# A nanobody against a methyltransferase, edit by edit

The target is a methyltransferase, or possibly one domain of it. Its site spans a set of strands, a nearby helix and the surrounding loops, with aromatic side chains set among polar and charged ones. The binder is a 114-residue nanobody (VHH).

Target sequence: MGIFKKHLSPQGRVMLDVNTINAYNAREEASIYERRQLNGFWSPDDYFGFVNTFKYDNEKVVLDKYTIIEEHRTRVIYNWFQHFDPASLSREVESNGFVIEEKYGDVAGGAYRSDANEMAVVLRLM

Starting nanobody: QVQLVETGGGLVQPGGSLRLSCTASGFYLYEYFTTWYRQAPGKQRELVAVIDHGGYKTNYTDSVRGRFTISRDNTKNMVYLQMNSLKPEDTAVYYCNVEGGRSWGQGTQVTVSS

Structure prediction before any mutation:
């Protein structure tokens, strides 16, 4: 946020897309594993892949934790997803000196719906 | 409810091309690794292609490598499978899914015959 303020003219605008609370609510906590999970995506060698999905309800964050166990090493990859509704996104951008000027269901300008999985917003400086 | 919908199948001559589409209702495909599978009559469902969240890394089963391309358009909540140089052995019902598996959709039939 701060770096965009420094480089924007007073009339400058920024478009962002974010995941919504609807997308968060659709995520499920799970634990799965499979030999060569995703058919060799992680390695040309033999492996077991574990996926553990965690939800953090206070933060509206989802974590997908991948544990890839090969003969001679184990790798762990973390994918974090933050989610917003219009109010929480507004608070986040306002704390950085922006206001939401327009909101859409995607960066292509589709109409925003409360059941959307993403939203795109146009920000301007306060 | 969470659902996956496949479209774009059809009848095509050997050497032809088709583009399959996968979309989801009830969840955002961006948050998942997305996969294409296929199932020929009398055979088990096999993974064909996989794409990561951002579309940076892909993988393919050997029989389609170099002919099929998986891609994604997260603004449309869609994943695609571009199938070129189609062969009769590519004839199958094609399904998309996400890692960890959800309910399977109806799939889309691809038939390659002269």
């Amino acid at each position: 946020m701060g770096i965009f303020k420094k480089h924007l003219s007073p009339q400058g605008r920024v478009m962002l897309d974010v995941n919504t609370i609807n997308a968060y609510n659709a995520r499920e906590e799970a634990s799965i594993y499979e030999r060569r999970q995703l058919n060799g995506f992680w390695s040309p060698d033999d492996y077991f892949g574990f996926v553990n999905t965690f939800k953090y309800d206070n933060e509206k964050v989802v974590l997908d934790k991948y544990t890839i166990i090969e003969e001679h090493r184990t790798r762990v990859i973390y994918n974090w997803f933050q989610h917003f509704d219009p109010a929480s996104l507004s608070r986040e951008v306002e704390s950085n000196g922006f206001v939401i000027e327009e909101k859409y269901g995607d960066v292509a300008g589709g109409a925003y719906r409360s059941d959307a999985n993403e939203m795109a917003v146009v920000l301007r400086l306060m | 409810q969470v659902q996956l919908v496949e479209t774009g199948g059809g009848l095509v001559q050997p050497g032809g091309s088709l583009r399959l589409s996968c979309t989801a209702s009830g969840f955002y495909l961006y948050e998942y690794f997305t996969t294409w599978y296929r199932q020929a009559p009398g055979k088990q469902r096999e993974l064909v292609a996989v794409i990561d969240h951002g579309g940076y890394k892909t993988n393919y089963t050997d029989s389609v490598r170099g002919r099929f391309t998986i891609s994604r358009d997260n603004t449309k909540n869609m994943v695609y499978l571009q199938m070129n140089s189609l062969k009769p052995e590519d004839t199958a019902v094609y399904y998309c899914n996400v890692e960890g598996g959800r309910s399977w959709g109806q799939g889309t039939q691809v038939t390659v015959s002269s």

All structures and binding outcomes here come from computation, and none has been measured. Residues are numbered sequentially along each chain, not by an antibody scheme.

In the starting model, the binder's CDR1 loop supplies Glu31, which forms a salt bridge with target Arg27 and hydrogen bonds with target Asn19 and His83. Binder Phe33 sits against target Leu38, Phe41, Trp42 and Tyr66. CDR2 gathers around target Phe41, while CDR3 reaches target Tyr66 and Ala26. Each variant is compared with the baseline, meaning the best design up to that point.

## CDR1 and CDR2 around target Arg27, Phe41 and Phe81

Asp52Val, in CDR2, has a strongly negative predicted effect. The aspartate only grazes target Phe41, yet with valine the nanobody can no longer be placed reliably on the target. So light a contact does not explain the loss. One possibility is that the aspartate helps shape its own loop, as short polar side chains often do.

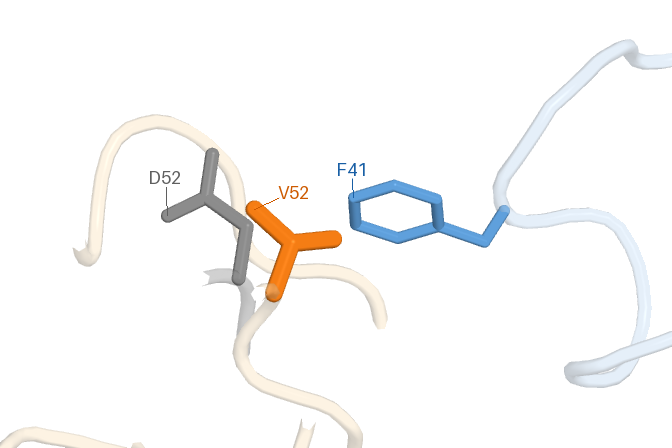
Asp52Val overlaid on the baseline pose near target Phe41, with the old side chain in gray, the new one in orange and target residues in blue. Only one of the repeated predictions is pictured each time, with dashes for its possible hydrogen bonds; only those that persist from model to model count as bonds in the text.

For Tyr32Trp, in CDR1, the predicted effect is negative. Both rings lie against target Arg27, so the contacts offer no clear cause. The bulkier indole may fit less comfortably beside the arginine, and the baseline keeps its tyrosine.

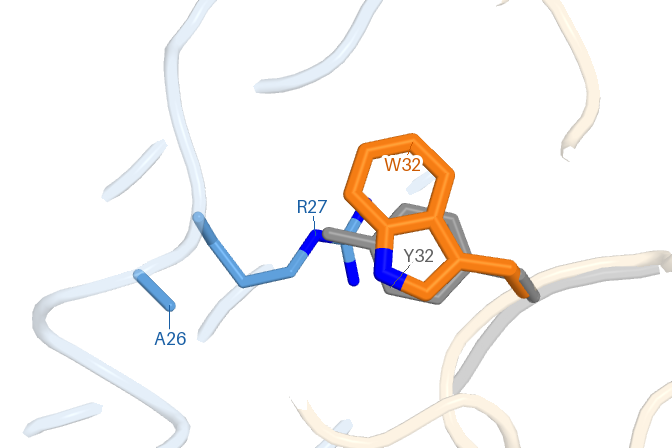
Tyr32Trp beside target Ala26 and Arg27.

His53Pro, in CDR2, comes out negative in the prediction. The histidine hydrogen-bonds to target Asn79 and rests against target Phe81, whereas the proline variant has no dependable binding geometry. Proline offers neither an aromatic ring nor side-chain hydrogen bonding, and it may also distort the loop.

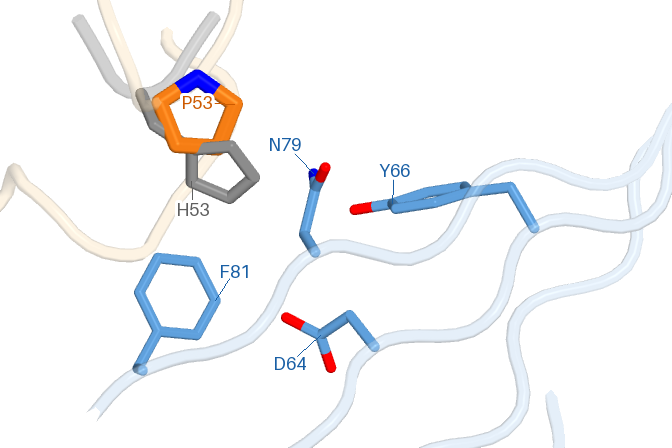
His53Pro with target Asp64, Tyr66, Asn79 and Phe81.

At the same position, His53Leu has a large negative predicted effect. The complex again becomes uncertain. Leucine could in principle cover target Phe81, but its side chain cannot bond to Asn79. Since it lacks proline's backbone restriction, the two variants together suggest that histidine's flat, polar ring matters in itself.

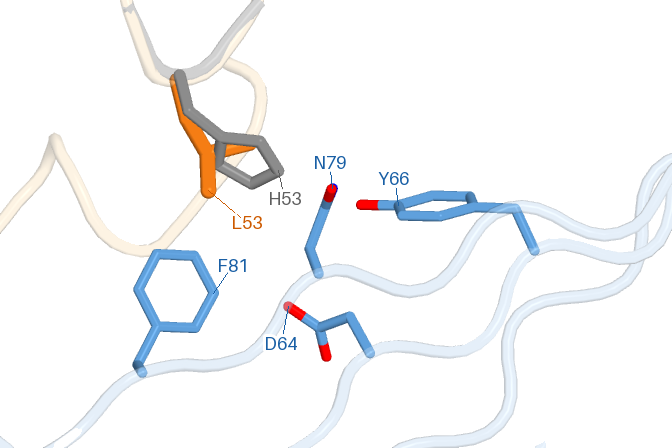
His53Leu overlaid on the baseline pose, with target Asp64, Tyr66, Asn79 and Phe81.

The predicted effect of Thr58Gln, also in CDR2, is neutral. Threonine and glutamine each just brush target Phe41, so the longer side chain appears to find nothing new. Threonine stays.

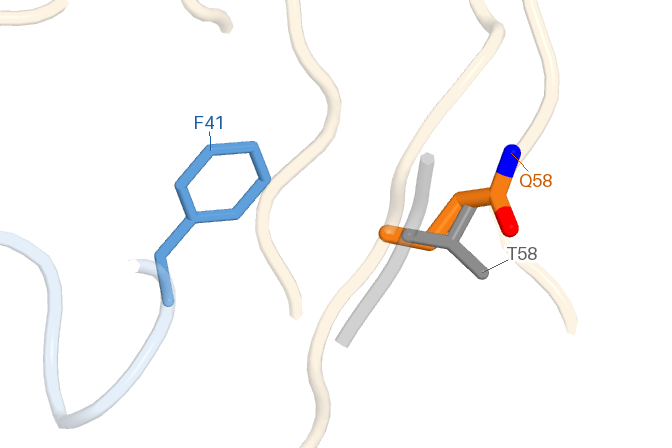
Thr58Gln near target Phe41.

Asn59His, one residue along, is strongly negative in its predicted effect. The asparagine hydrogen-bonds to the backbone of target Gly40 and leans on Phe41, and with histidine no trustworthy arrangement emerges. A bond to the backbone depends closely on reach and angle, which the larger ring probably cannot reproduce.

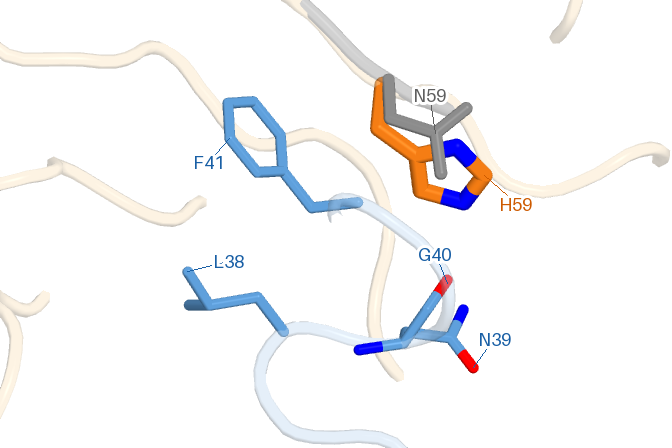
Asn59His overlaid on the baseline pose beside target Leu38, Asn39, Gly40 and Phe41.

Back in CDR1, Tyr32Asp gives a strongly negative predicted effect. The tyrosine lies against target Arg27, and although an aspartate might seem a natural partner for arginine, the variant's placement is unresolved. Aspartate removes the broad ring and adds a negative charge beside binder Glu31, which already pairs with that arginine. Taken with Tyr32Trp, this suggests a preference for a ring of tyrosine's size.

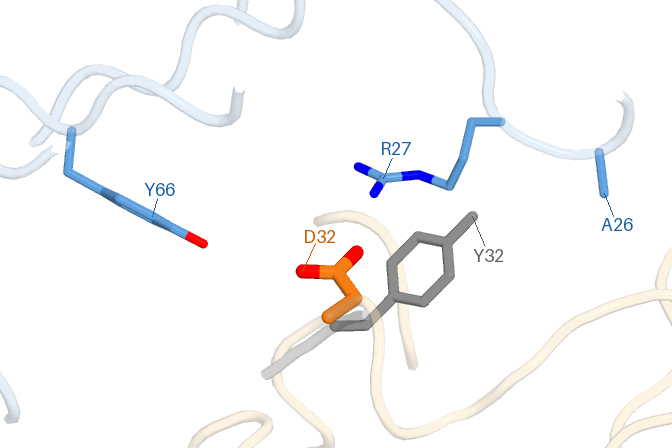
Tyr32Asp overlaid on the baseline pose, with target Ala26, Arg27 and Tyr66.

With Asp52Phe, in CDR2, the predicted effect is strongly negative. The aspartate's glancing contact with target Phe41 gives way to a complex too uncertain to interpret. Both a small and a large hydrophobic side chain fare badly here, which fits a structural role for the aspartate. The starting design remains the baseline.

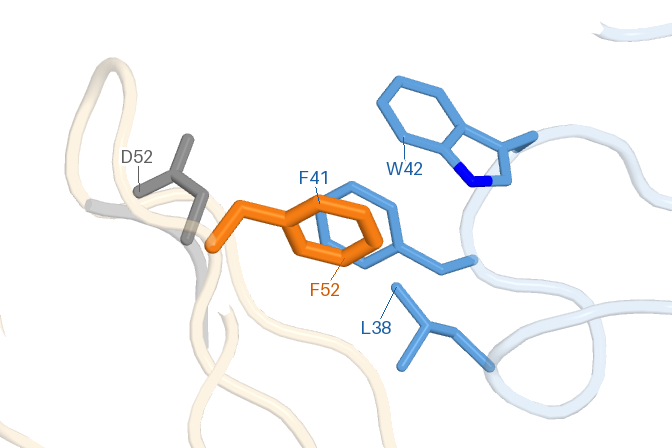
Asp52Phe overlaid on the baseline pose near target Leu38, Phe41 and Trp42.

## The CDR3 glycines

Gly101Arg has a positive predicted effect and enters the baseline. Neither the glycine nor the arginine holds a consistent contact with the target at this stage, so the contacts leave the gain unexplained. Replacing glycine may limit the loop's flexibility, or the added charge may suit acidic target residues at a distance.

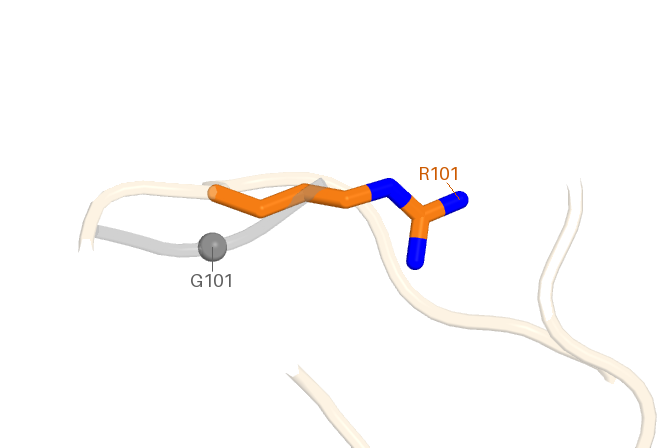
Gly101Arg, with no target residue near enough to be drawn.

Next door, Gly100Arg is neutral in the prediction and is not carried forward. The glycine only skims target Ile32. The arginine lies against target Ile32 and Val51, hydrogen-bonds to Thr53 and forms a salt bridge with Asp64. However, it also brings its positive charge close to target Arg27, and binder Glu99 loses its contact with target Leu38. The gains and costs plausibly cancel, so a busier interface need not be a better one.

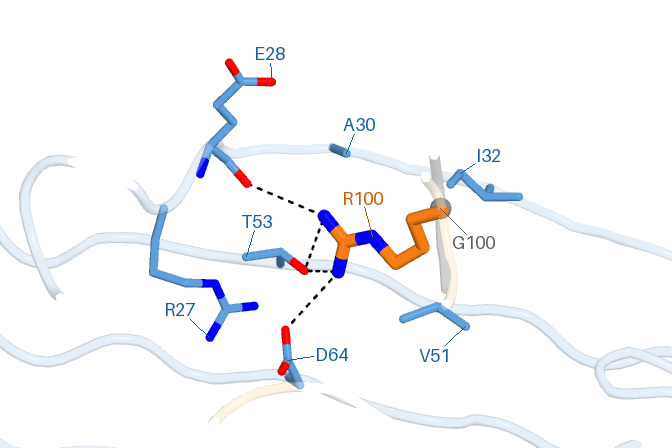
Gly100Arg among target Arg27, Ile32, Val51, Thr53 and Asp64.

## The flanks of CDR1

Tyr30Lys leaves the prediction essentially unchanged, and the tyrosine is kept. Ring packing against target Phe81 is exchanged for a salt bridge with target Asp17, while binder His53 loses its hydrogen bond to target Asn79. The new charge pair seems only to repay what is given up.

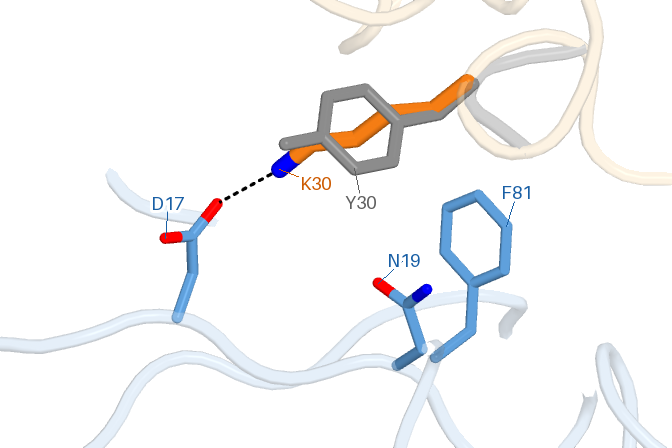
Tyr30Lys with target Asp17, Asn19 and Phe81.

For Thr34Ala the predicted effect is positive, and the edit joins Gly101Arg in the baseline. Neither side chain stays in contact with the target. The changes appear elsewhere: binder Thr75 gains a hydrogen bond to target Glu118, and binder Arg102 a salt bridge with target Glu34. The benefit is presumably indirect, perhaps because a smaller residue at the base of CDR1 lets the loops settle differently.

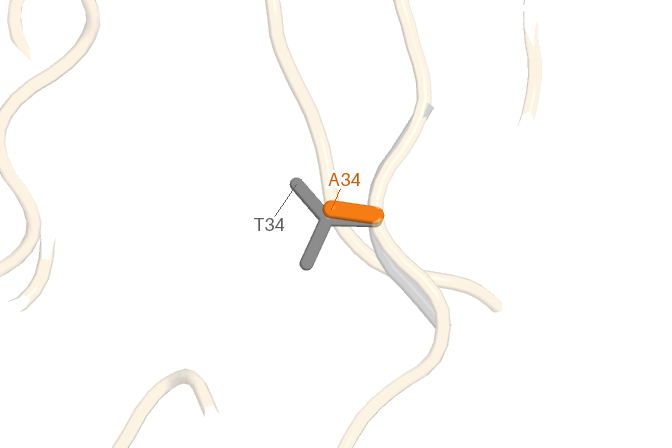
Thr34Ala, with no target residue close enough to show.

Tyr28Phe has a neutral predicted effect and is set aside. Both rings contact target Asn19, Ala23 and Asn117, and phenylalanine adds Glu118. Binder Asn59 gains a hydrogen bond to the backbone of target Asn39, but the Thr75 and Arg102 interactions that arrived with Thr34Ala disappear. The ring seems to do the work at this position, with little help from the hydroxyl.

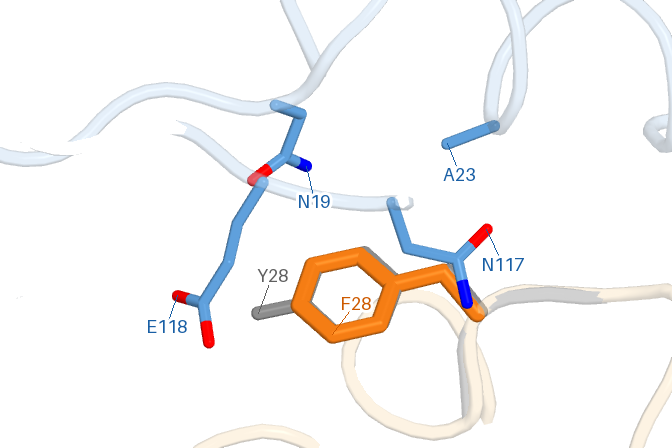
Tyr28Phe against target Asn19, Ala23, Asn117 and Glu118.

## CDR3 and CDR1 along the target's strands

Gly100Pro, in CDR3, is positive in its predicted effect and becomes part of the baseline. Where glycine hardly reaches target Ile32, proline sits against target Asp64. Binder Asn59 gains the hydrogen bond to the backbone of target Asn39. Meanwhile, binder His53 loses its packing against target Asn79, and binder Thr75 and Arg102 lose their links to target Glu118 and Glu34, respectively.

Since arginine made more contacts here without benefit, though on an earlier baseline, proline may help by fixing the loop in a suitable shape while placing no charge near target Arg27.

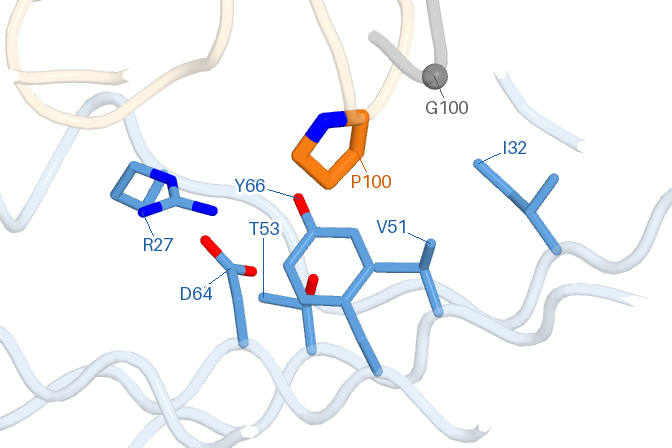
Gly100Pro with target Arg27, Ile32, Val51, Thr53, Asp64 and Tyr66.

On this baseline, Tyr28Phe again has a neutral predicted effect and is not adopted. Tyrosine and phenylalanine touch the same target residues, Asn19, Ala23, Asn117 and Glu118, which supports the idea that the hydroxyl is dispensable.

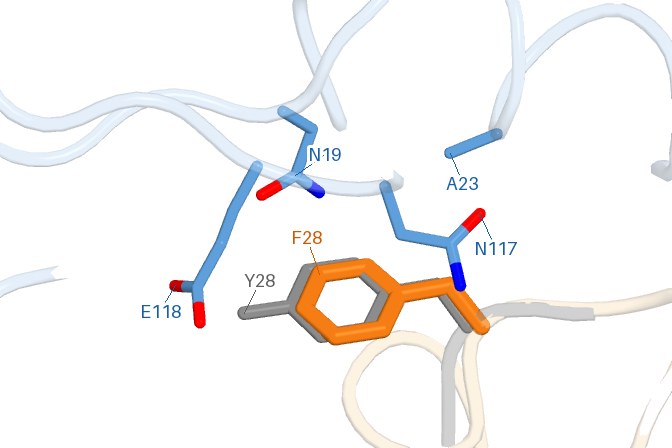
Tyr28Phe beside target Asn19, Ala23, Asn117 and Glu118.

Tyr28Phe + Glu99Tyr has a positive predicted effect, and both edits are kept. The CDR1 ring retains its partners. In CDR3, the glutamate hydrogen-bonds to target Gln37 and touches Leu38. The tyrosine preserves those contacts, adds a hydrogen bond to target Glu34, and spreads against target Glu34, Gln37, Val51 and Tyr66. Binder Leu47 and Val50 lose contact with target Leu38.

Because Tyr28Phe alone is neutral on the same baseline, the gain most likely comes from Glu99Tyr, although that edit is not tried by itself. Tyrosine seems well matched to this mixed patch, with a ring for the hydrophobic surface and a hydroxyl that can donate a hydrogen bond to an acid that glutamate would repel.

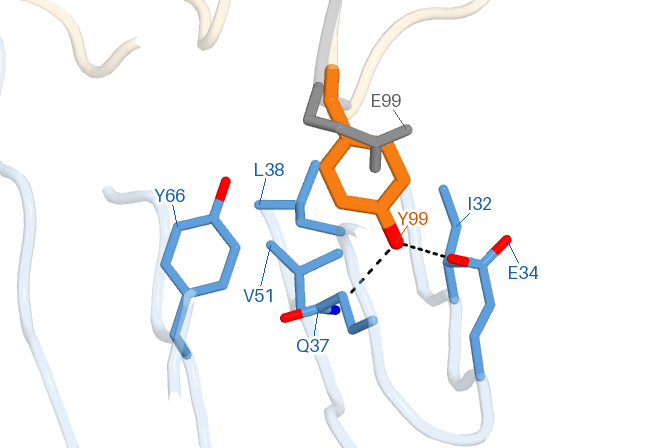
Glu99Tyr among target Ile32, Glu34, Gln37, Leu38, Val51 and Tyr66.

## The whole interface

The best design overall is Tyr28Phe + Thr34Ala + Glu99Tyr + Gly100Pro + Gly101Arg. Relative to the start, the combined predicted effect is strongly positive, and the interface is modelled with confidence.

Final nanobody: QVQLVETGGGLVQPGGSLRLSCTASGFFLYEYFATWYRQAPGKQRELVAVIDHGGYKTNYTDSVRGRFTISRDNTKNMVYLQMNSLKPEDTAVYYCNVYPRRSWGQGTQVTVSS

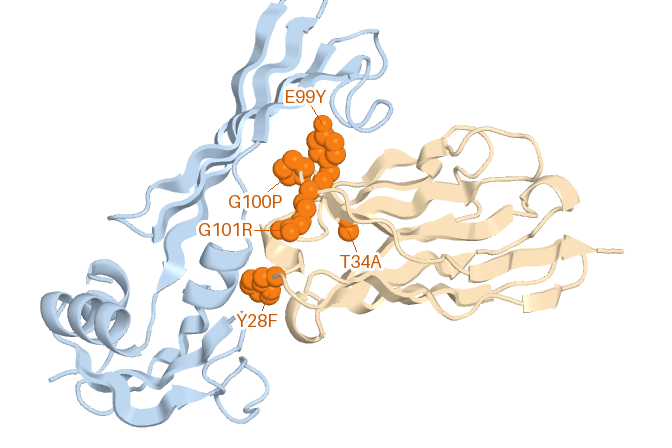
The whole final complex, with the target in pale blue, the binder in pale orange and the side chains that differ from the start as orange spheres.

In CDR1, the predictions favor Tyr32 against target Arg27 and accept either tyrosine or phenylalanine at position 28. Binder Glu31 keeps its salt bridge with target Arg27, and binder Phe33 its place in the target's hydrophobic cluster. Both look central, although neither is edited. In CDR2, the preference is for the original polar residues: Asp52 beside target Phe41, His53 between target Asn79 and Phe81, and Asn59 on the backbone of target Asn39 and Gly40.

In CDR3, the predictions favor a hydrogen-bonding aromatic at 99, proline at 100 and arginine at 101. In the final model, the proline rests on target Val51, and the arginine now bonds to the backbone of target Ala26 and pairs with target Glu28. Alanine is favored at binder position 34 despite having no lasting target contact, while positions 30 and 58 tolerate the edits tried.

The edits to avoid, by these predictions, are hydrophobic replacements for binder Asp52 or His53, a larger ring or an acid in place of Tyr32, and histidine in place of Asn59.